# A minibinder along the strand edges of a SufBD core domain

The surface covered by the binder consisted mostly of β-strands, whose edges offered backbone hydrogen bonds flanked by nonpolar and charged side chains. It belonged to the SUF system FeS cluster assembly SufBD core domain-containing protein from Thermoplasmata. All structures and outcomes described here came from computation, not measurement.

Target sequence: MEMQYSILSHCILPKESKHIMEAKIHIGKKAEYNYIEKHIHGFEYIEVYPKAKIFIEDEGKFKTDFELLKGRVGLLDIDYEAKGERKSTIEMATKARGIKNDVIKLREVGYLNGEKSKGVLKSRIAVMNNARAEVYNKIVANGEYSIGHVDCKEIVKDNGVATAIPVVEVNHPKAHVTHEAAIGSVDKKQLETLMAHGLSEDEAVELIIEGMMS

Starting binder, 63 residues: MIRIRIRTYLWRREGGRLVLVDQQEIEIDVDDDDDDPIRLTLRRTVTVDPDGNITMRREVELR

In silico complex, binder last:
Amino acid sequence: MEMQYSILSHCILPKESKHIMEAKIHIGKKAEYNYIEKHIHGFEYIEVYPKAKIFIEDEGKFKTDFELLKGRVGLLDIDYEAKGERKSTIEMATKARGIKNDVIKLREVGYLNGEKSKGVLKSRIAVMNNARAEVYNKIVANGEYSIGHVDCKEIVKDNGVATAIPVVEVNHPKAHVTHEAAIGSVDKKQLETLMAHGLSEDEAVELIIEGMMS
Amino acid sequence: MIRIRIRTYLWRREGGRLVLVDQQEIEIDVDDDDDDPIRLTLRRTVTVDPDGNITMRREVELR
């Protein structure tokens, strides 16, 4: 096992900024790539654009986990697209919280092109104050015996506005894709219970979102 | 084999326009010489402190 660390720092004065990440990822046969991204923000407005295109050869596996639950973002615009060949696996999970007037845009698309390829797109979004979220999750199942699932859950508090758009396209008679989407108000009893145990509102919402990923 | 190309751009608004203040490119190539599967994990933590400073930490694990 080899571990390698690199730390990169950018200094931003109190001005609007844009952080753009563009990734191209190729996962060869039977290889597995796990990408975990965690954001811890203050309360300055910034814009974050995580973009990725992923190609997965036979029996390869791609998993990603994006988290932005602390602080604010201003604008979060995620655009991930993955294409999997025979017996490949795609797993994309995103957790995000918007506060103040944040805007969260999430686009995750999985193409299950190979026989027995699998894909799961999962998103958990909370919007509070006057924040907005638009979630677009799409699975295209082209392969024989391919299996897909789209699971989006959003919670709304204050004047938050949330939209979930799960899209399922099944292009093979033996492919199977399911989806689940739910938008609801935050559970006040659960929130109050957590806060009574000493958690801040932000910490309590973070735990509620984490619990929804199970 | 795993091949990763990542480009990161930081733009900042100065005087009513956007100015590119940082650009980074990351290339990761992992070859396998035989039938042994490889597993690569990359963790990236982005921290933005109250003064607006951004810290990016990257951890890589190959198995």

The binder's first strand ran along the target from Glu16 to Gly28, and its third strand from Glu32 to Gly42. Each trial introduced mutations into the best binder so far, called the incumbent, and was judged against it.

## Trial 1: R13K, T41P and T47I

The predicted verdict on R13K, T41P and T47I was a large setback. Binder Arg13 had formed a salt bridge with target Glu16, Thr41 had hydrogen-bonded to target Asn34, and Thr47 had rested on target Ile40. The variant could not be placed reliably and was discarded. Proline fits poorly within a strand, making T41P the likeliest cause, though it was not tested alone.

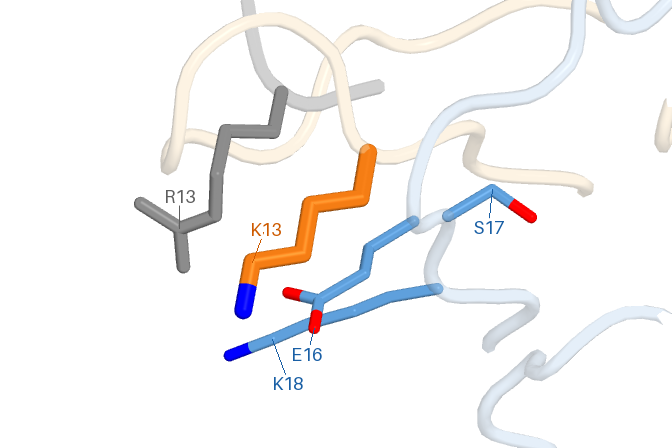
R13K overlaid on the incumbent's pose near target Glu16 and Lys18, with the old side chain gray, the new one orange and target residues blue. Each close-up shows one of several predicted models, with close polar atoms joined by dashes; a bond that most other predictions lack is treated as absent in the text.

## Trial 2: W11Q

W11Q rendered the binder neither more nor less potent in the prediction. Glutamine kept the backbone hydrogen bond to target Lys18 but lost tryptophan's packing against it, while binder Arg13 came near that like-charged lysine. The large ring therefore seemed dispensable, although the incumbent retained it.

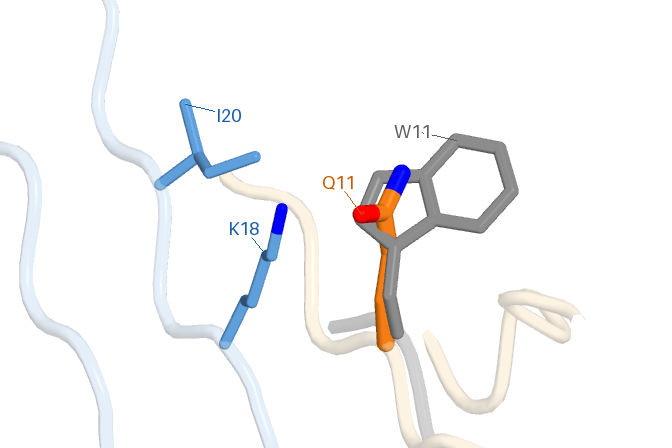
W11Q beside target Lys18 and Ile20.

## Trial 3: I4H, P37V, R44M and E61Q

What I4H, P37V, R44M and E61Q did to predicted binding was reduce it. Binder Ile4 had lain against target Ile25 and Tyr33, Pro37 had touched target Lys30, and Arg44 had paired with target Glu37; binder Glu61 was peripheral. No dependable pose emerged, and the set was dropped. Placing polar histidine on a nonpolar patch or removing the salt bridge could each have been costly.

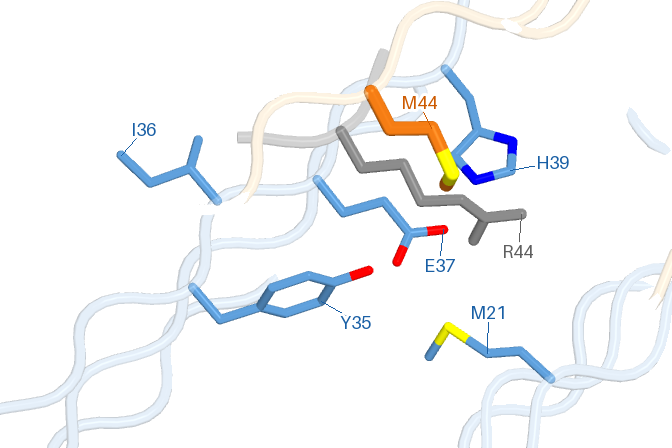
R44M superimposed on the incumbent's pose near target Tyr35, Glu37 and His39.

## Trial 4: V60I

As far as modelled binding went, V60I was neutral. On the binder's fourth strand, valine had only grazed target Met3 and Gln4. Isoleucine made a backbone hydrogen bond with target Tyr5, and binder Arg44 gained a hydrogen bond to target His19. These additions brought no evident advantage, and valine stayed.

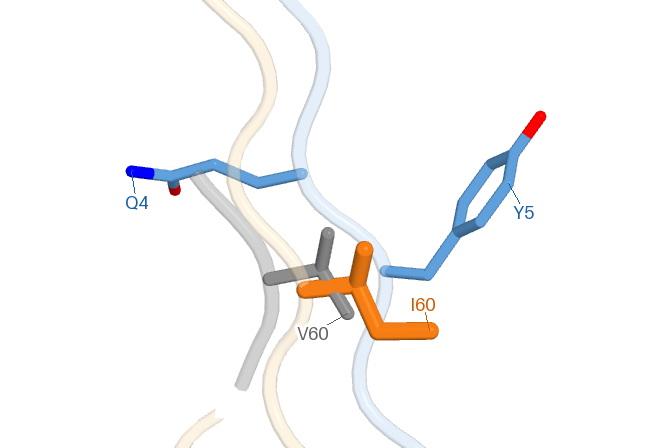
V60I beside target Gln4 and Tyr5.

## Trial 5: I54T

In the computational screen, I54T was predicted to leave binding about unchanged. This fourth-strand isoleucine had brushed target Ser9, His10 and Ile12. Threonine bonded through its backbone to target Cys11 and lay against that residue and Leu13, while binder Thr8 met target Met21. Again, added fourth-strand contact did not displace the incumbent.

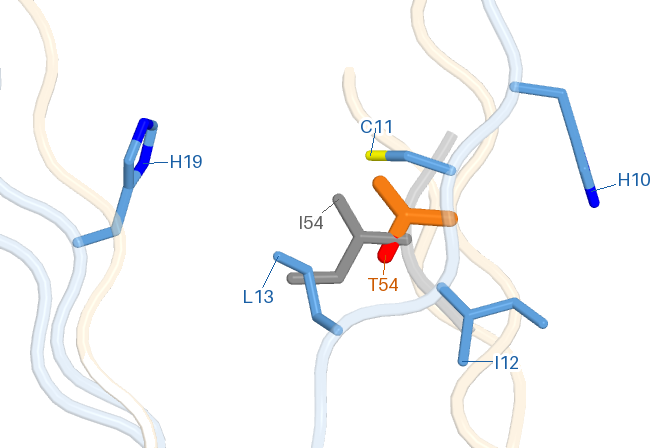
I54T among target His10, Cys11, Ile12 and Leu13.

## Trial 6: L10V

Under L10V, interaction with the target was expected to be essentially unaffected. Leucine and valine both rested on target His19, and binder Thr8 again reached target Met21. The shorter aliphatic side chain apparently did the same job on the first strand, and it was not adopted.

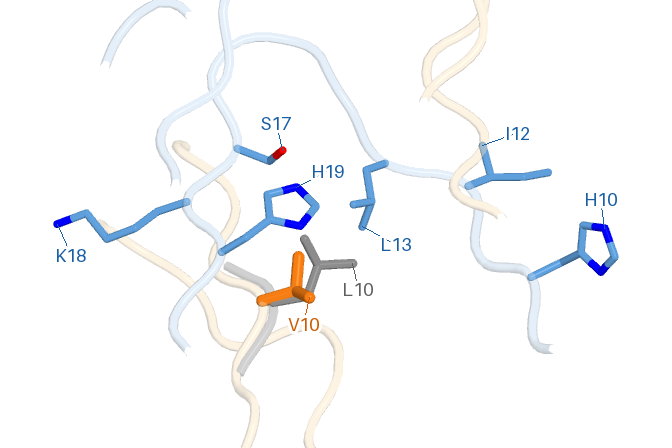
L10V near target His10, Leu13 and His19.

## Trial 7: M1S

In summary, M1S was computed to be a neutral change. Serine preserved the backbone hydrogen bond to target Gly28 but gave up methionine's contact with target His26, suggesting that this terminal side chain contributed little. The starting design remained the incumbent.

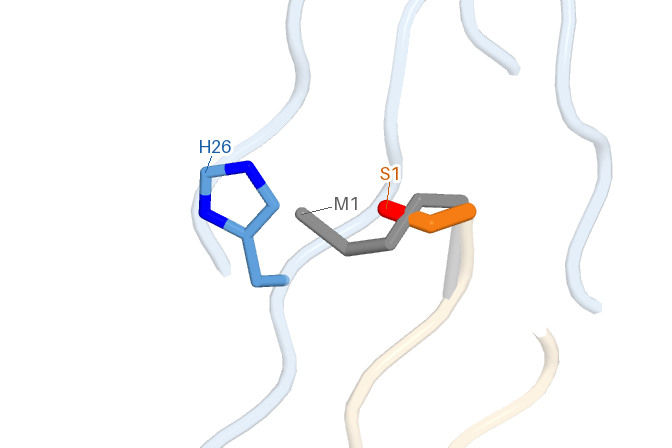
M1S beside target His26.

## Trial 8: M1K, L40I and M56F

M1K, L40I and M56F lowered the binder's predicted potency. Binder Met1 had contacted target His26, Leu40 had leaned on target Tyr33, and Met56 had skimmed target Ile7, Leu8 and His19. The variant's position was too uncertain for its contacts to explain the loss, and the mutations were set aside.

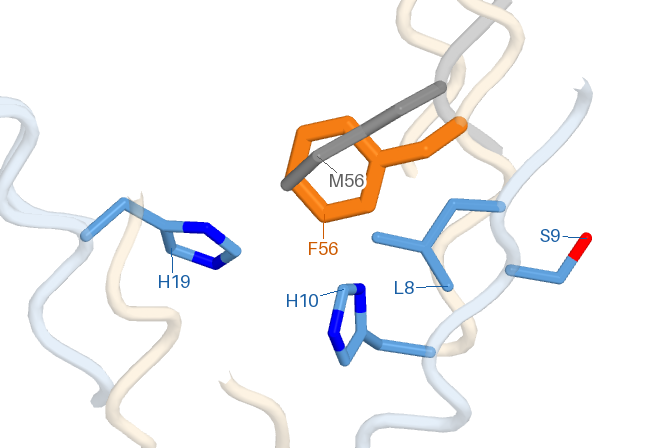
M56F laid over the incumbent's pose near target Leu8, His10 and His19.

## Trial 9: R12Y, L40I, R44E and V60P

Relative to the incumbent, R12Y, L40I, R44E and V60P sharply reduced predicted binding. Binder Arg12 and Val60 had been marginal contacts, whereas Leu40 had met target Tyr33 and Arg44 had bridged to target Glu37. No trustworthy pose was found, and the set was rejected. Glutamate may have repelled target Glu37, and proline may have disrupted the binder's fourth strand.

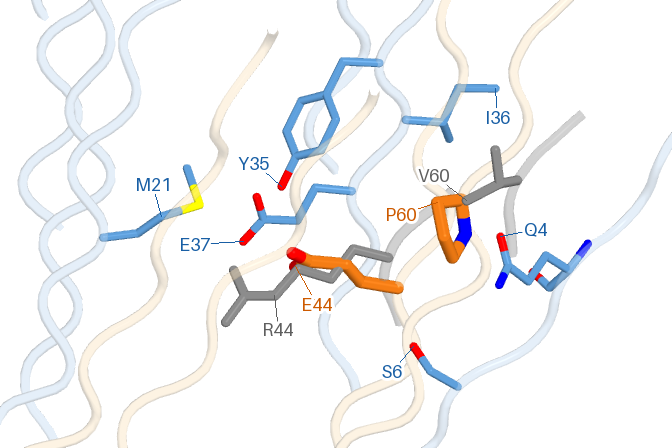
R44E and V60P overlaid on the incumbent's pose, with target Gln4, Ser6, Tyr35 and Glu37.

## Trial 10: T8D

For predicted binding, T8D was beneficial. Threonine, midway along the binder's first strand, had made only glancing contact with target Ile20 and Met21. Aspartate hydrogen-bonded to target His19 and settled against target Met21. A carboxylate readily accepts a hydrogen bond from histidine, which plausibly explained the gain. This variant became the incumbent.

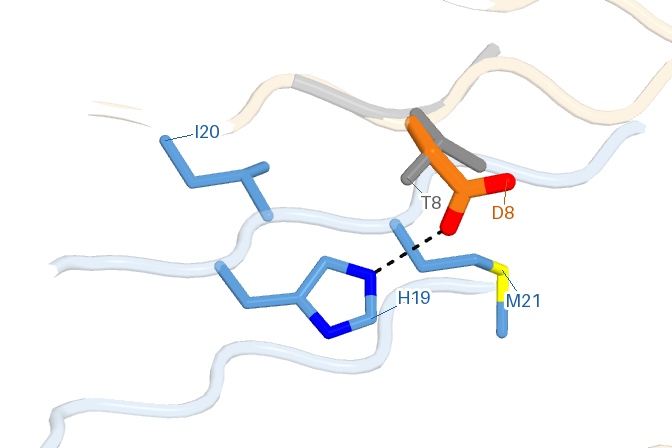
T8D beside target His19, Ile20 and Met21.

## Trial 11: W11Y, I26L, T45I and E61K

Together, W11Y, I26L, T45I and E61K were predicted to strengthen binding. Binder Tyr11 kept tryptophan's contacts with target Lys18 and also reached target Ile20, while binder Leu18 came against the same lysine. Binder Glu61 had touched target Gln4 and sat near the like charge of target Glu2; lysine instead formed a salt bridge with that glutamate. Binder Leu26 and Ile45 scarcely engaged the target.

Turning repulsion into attraction was a reasonable explanation, as was the broader aromatic contact, but neither was isolated. All four mutations were carried forward.

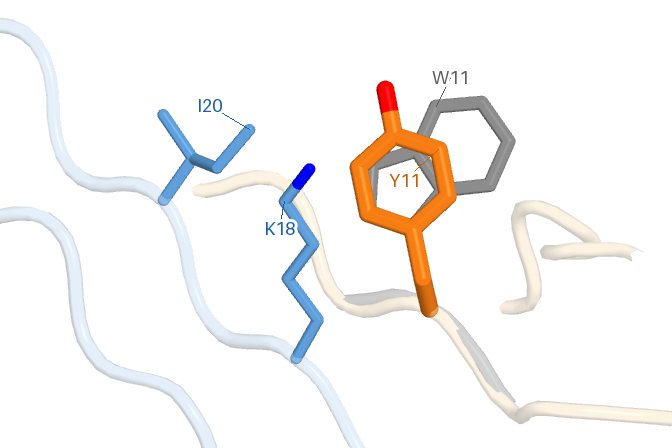
W11Y beside target Lys18 and Ile20.

## Trial 12: L10Y

With L10Y, the modelled interaction was favoured. In the incumbent, leucine touched target Cys11, Leu13 and His19, and tyrosine kept these partners. Elsewhere, binder Arg44 gained packing and a hydrogen bond with target Tyr35, while binder Arg13 lost its packing on target Glu16. The ring may have covered the patch better than leucine or the earlier valine, although unchanged partners could not establish this. The mutation was kept.

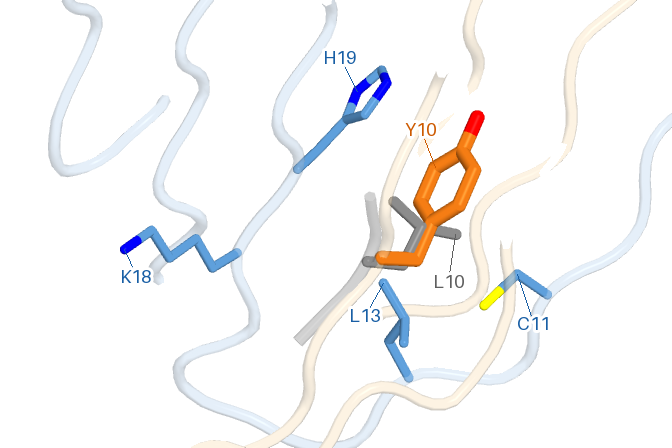
L10Y among target Cys11, Leu13 and His19.

## Trial 13: M1Q, R39K, I45L and R63P

M1Q, R39K, I45L and R63P amounted to a predicted setback. Binder Gln1 lost contact with target His26, and Lys39 still touched target Glu32 but lacked arginine's salt bridge. Binder Leu45 gained packing on target Lys38 and Ile40, while binder Pro63 stayed peripheral. Binder Arg5 also approached the like-charged target Lys24, and packing disappeared between binder Asp22 and target Cys11, and between binder Arg44 and target Glu37.

Since M1S had shed the same histidine contact harmlessly, the electrostatic changes seemed the stronger suspects. The incumbent stood.

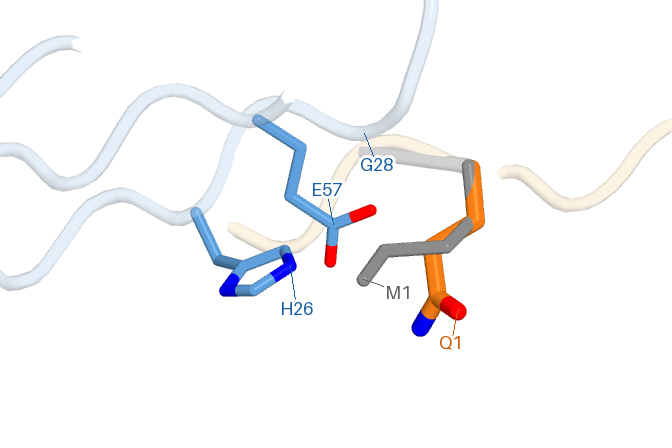
M1Q near target His26 and Gly28.

## Trial 14: L40F, L42F, D51R and N53H

L40F, L42F, D51R and N53H rendered the binder far less potent in the model. Both third-strand phenylalanines retained the leucines' backbone bonds and their packing on the target's Tyr33 and Tyr35 patch, which binder Ile2 now also touched. Binder Arg51 remained marginal, and His53 kept asparagine's contact with target Ile12. The contacts did not explain the loss, though the larger rings may have crowded the interface or the binder's fold. None of these mutations was kept.

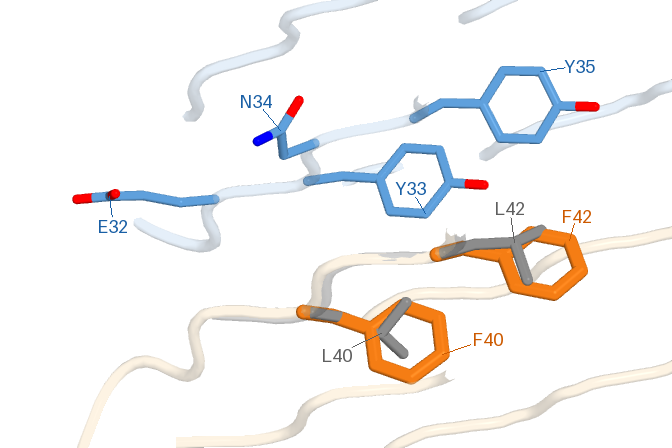
L40F and L42F beside target Tyr33, Asn34 and Tyr35.

## Trial 15: I4V, R7T and I38P

The effect of I4V, R7T and I38P on computed binding was to improve it. Binder Val4 still lay against target Ile25 and Tyr33, and Thr7 preserved the backbone bond to target Glu22, which binder Tyr9 now touched as well. Binder Pro38 kept the backbone bond to target Glu32 and added contact with target Ala31.

Valine and threonine suit strands, and this proline occupied a loop, where rigidity may have helped. Their separate contributions were unresolved, and all three entered the incumbent.

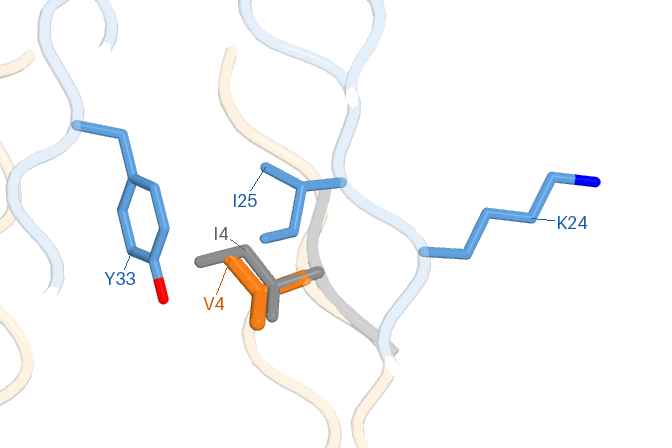
I4V beside target Ile25 and Tyr33.

## Trial 16: R3Q, Y9L, L40I and D51I

As far as predicted binding went, R3Q, Y9L, L40I and D51I were detrimental. Binder Gln3 kept the backbone bond to target His26, and Ile40 reproduced leucine's contacts around target Tyr33. Binder Leu9 still touched target Ile20 but no longer Glu22, and binder Ile51 lost a faint contact with target Leu13 and Pro14.

Removing the ring may have mattered. L40I had also appeared in two earlier weakened variants, but never alone. The set was discarded.

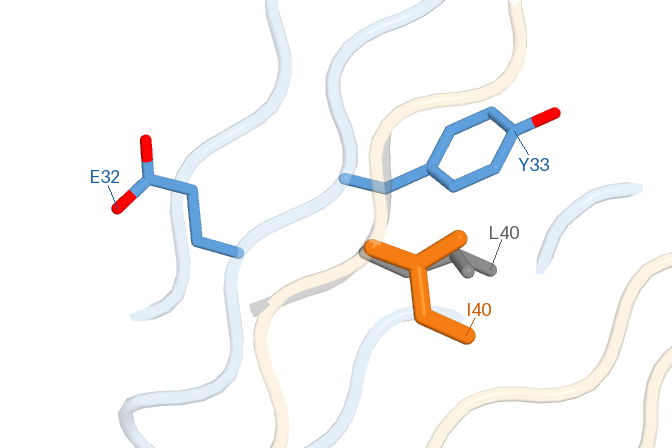
L40I beside target Glu32 and Tyr33.

## Trial 17: R3E, Y10I and I54V

In the screen, R3E, Y10I and I54V were predicted to weaken binding. Binder Tyr10 by then spanned target His10, Ile12 and His19, of which isoleucine reached only His19. Binder Glu3 retained the backbone bond to target His26, and binder Val54 stayed at the fringe. Lost aromatic coverage would agree with the L10Y result, although the charge reversal could also have contributed. The incumbent was retained.

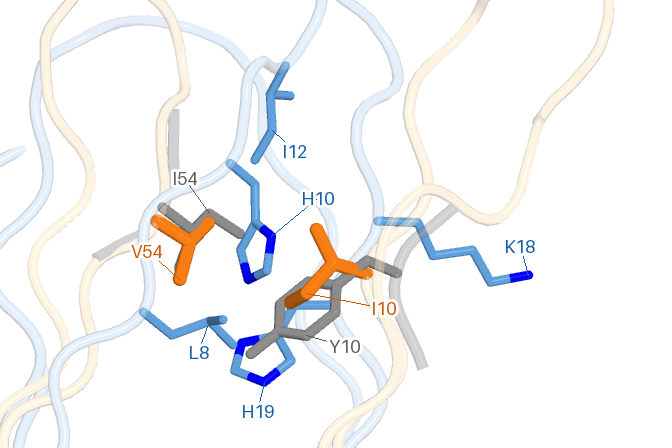
Y10I and I54V near target His10, Ile12 and His19.

## What the predictions favoured

The best design came from trial 15 and carried I4V, R7T, T8D, L10Y, W11Y, I26L, I38P, T45I and E61K. Its interface was modelled with confidence, and its predicted binding was far better than the starting design's.

Final binder: MIRVRITDYYYRREGGRLVLVDQQELEIDVDDDDDDPPRLTLRRIVTVDPDGNITMRREVKLR

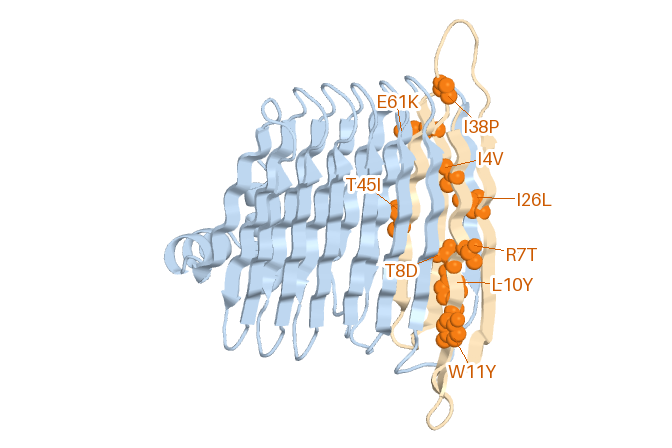
The final complex, with the target pale blue, the binder pale orange and side chains that differ from the start as orange spheres.

The predictions favoured a binder whose first and third strands carried the interface through backbone pairing. The clearest side-chain preferences, each established by a single mutation, lay around target His19: aspartate as a hydrogen-bond acceptor at binder position 8, and tyrosine over an aliphatic residue at position 10.

Combined mutations supported the rest less directly. They favoured tyrosines at binder positions 9 and 11 over target Ile20, and valine at 4 with leucines at 40 and 42 against target Ile25, Tyr33 and Tyr35. Positive side chains at binder positions 13, 39, 44 and 61 could complement target Glu16, Glu32, Glu37 and Glu2, although the last pairing did not persist in the final model.

Predicted binding fell in variants that put proline within a strand, histidine at binder position 4 or phenylalanines at 40 and 42, or that replaced the salt-bridging arginines. Each came with other mutations, so these remained cautions rather than proven causes.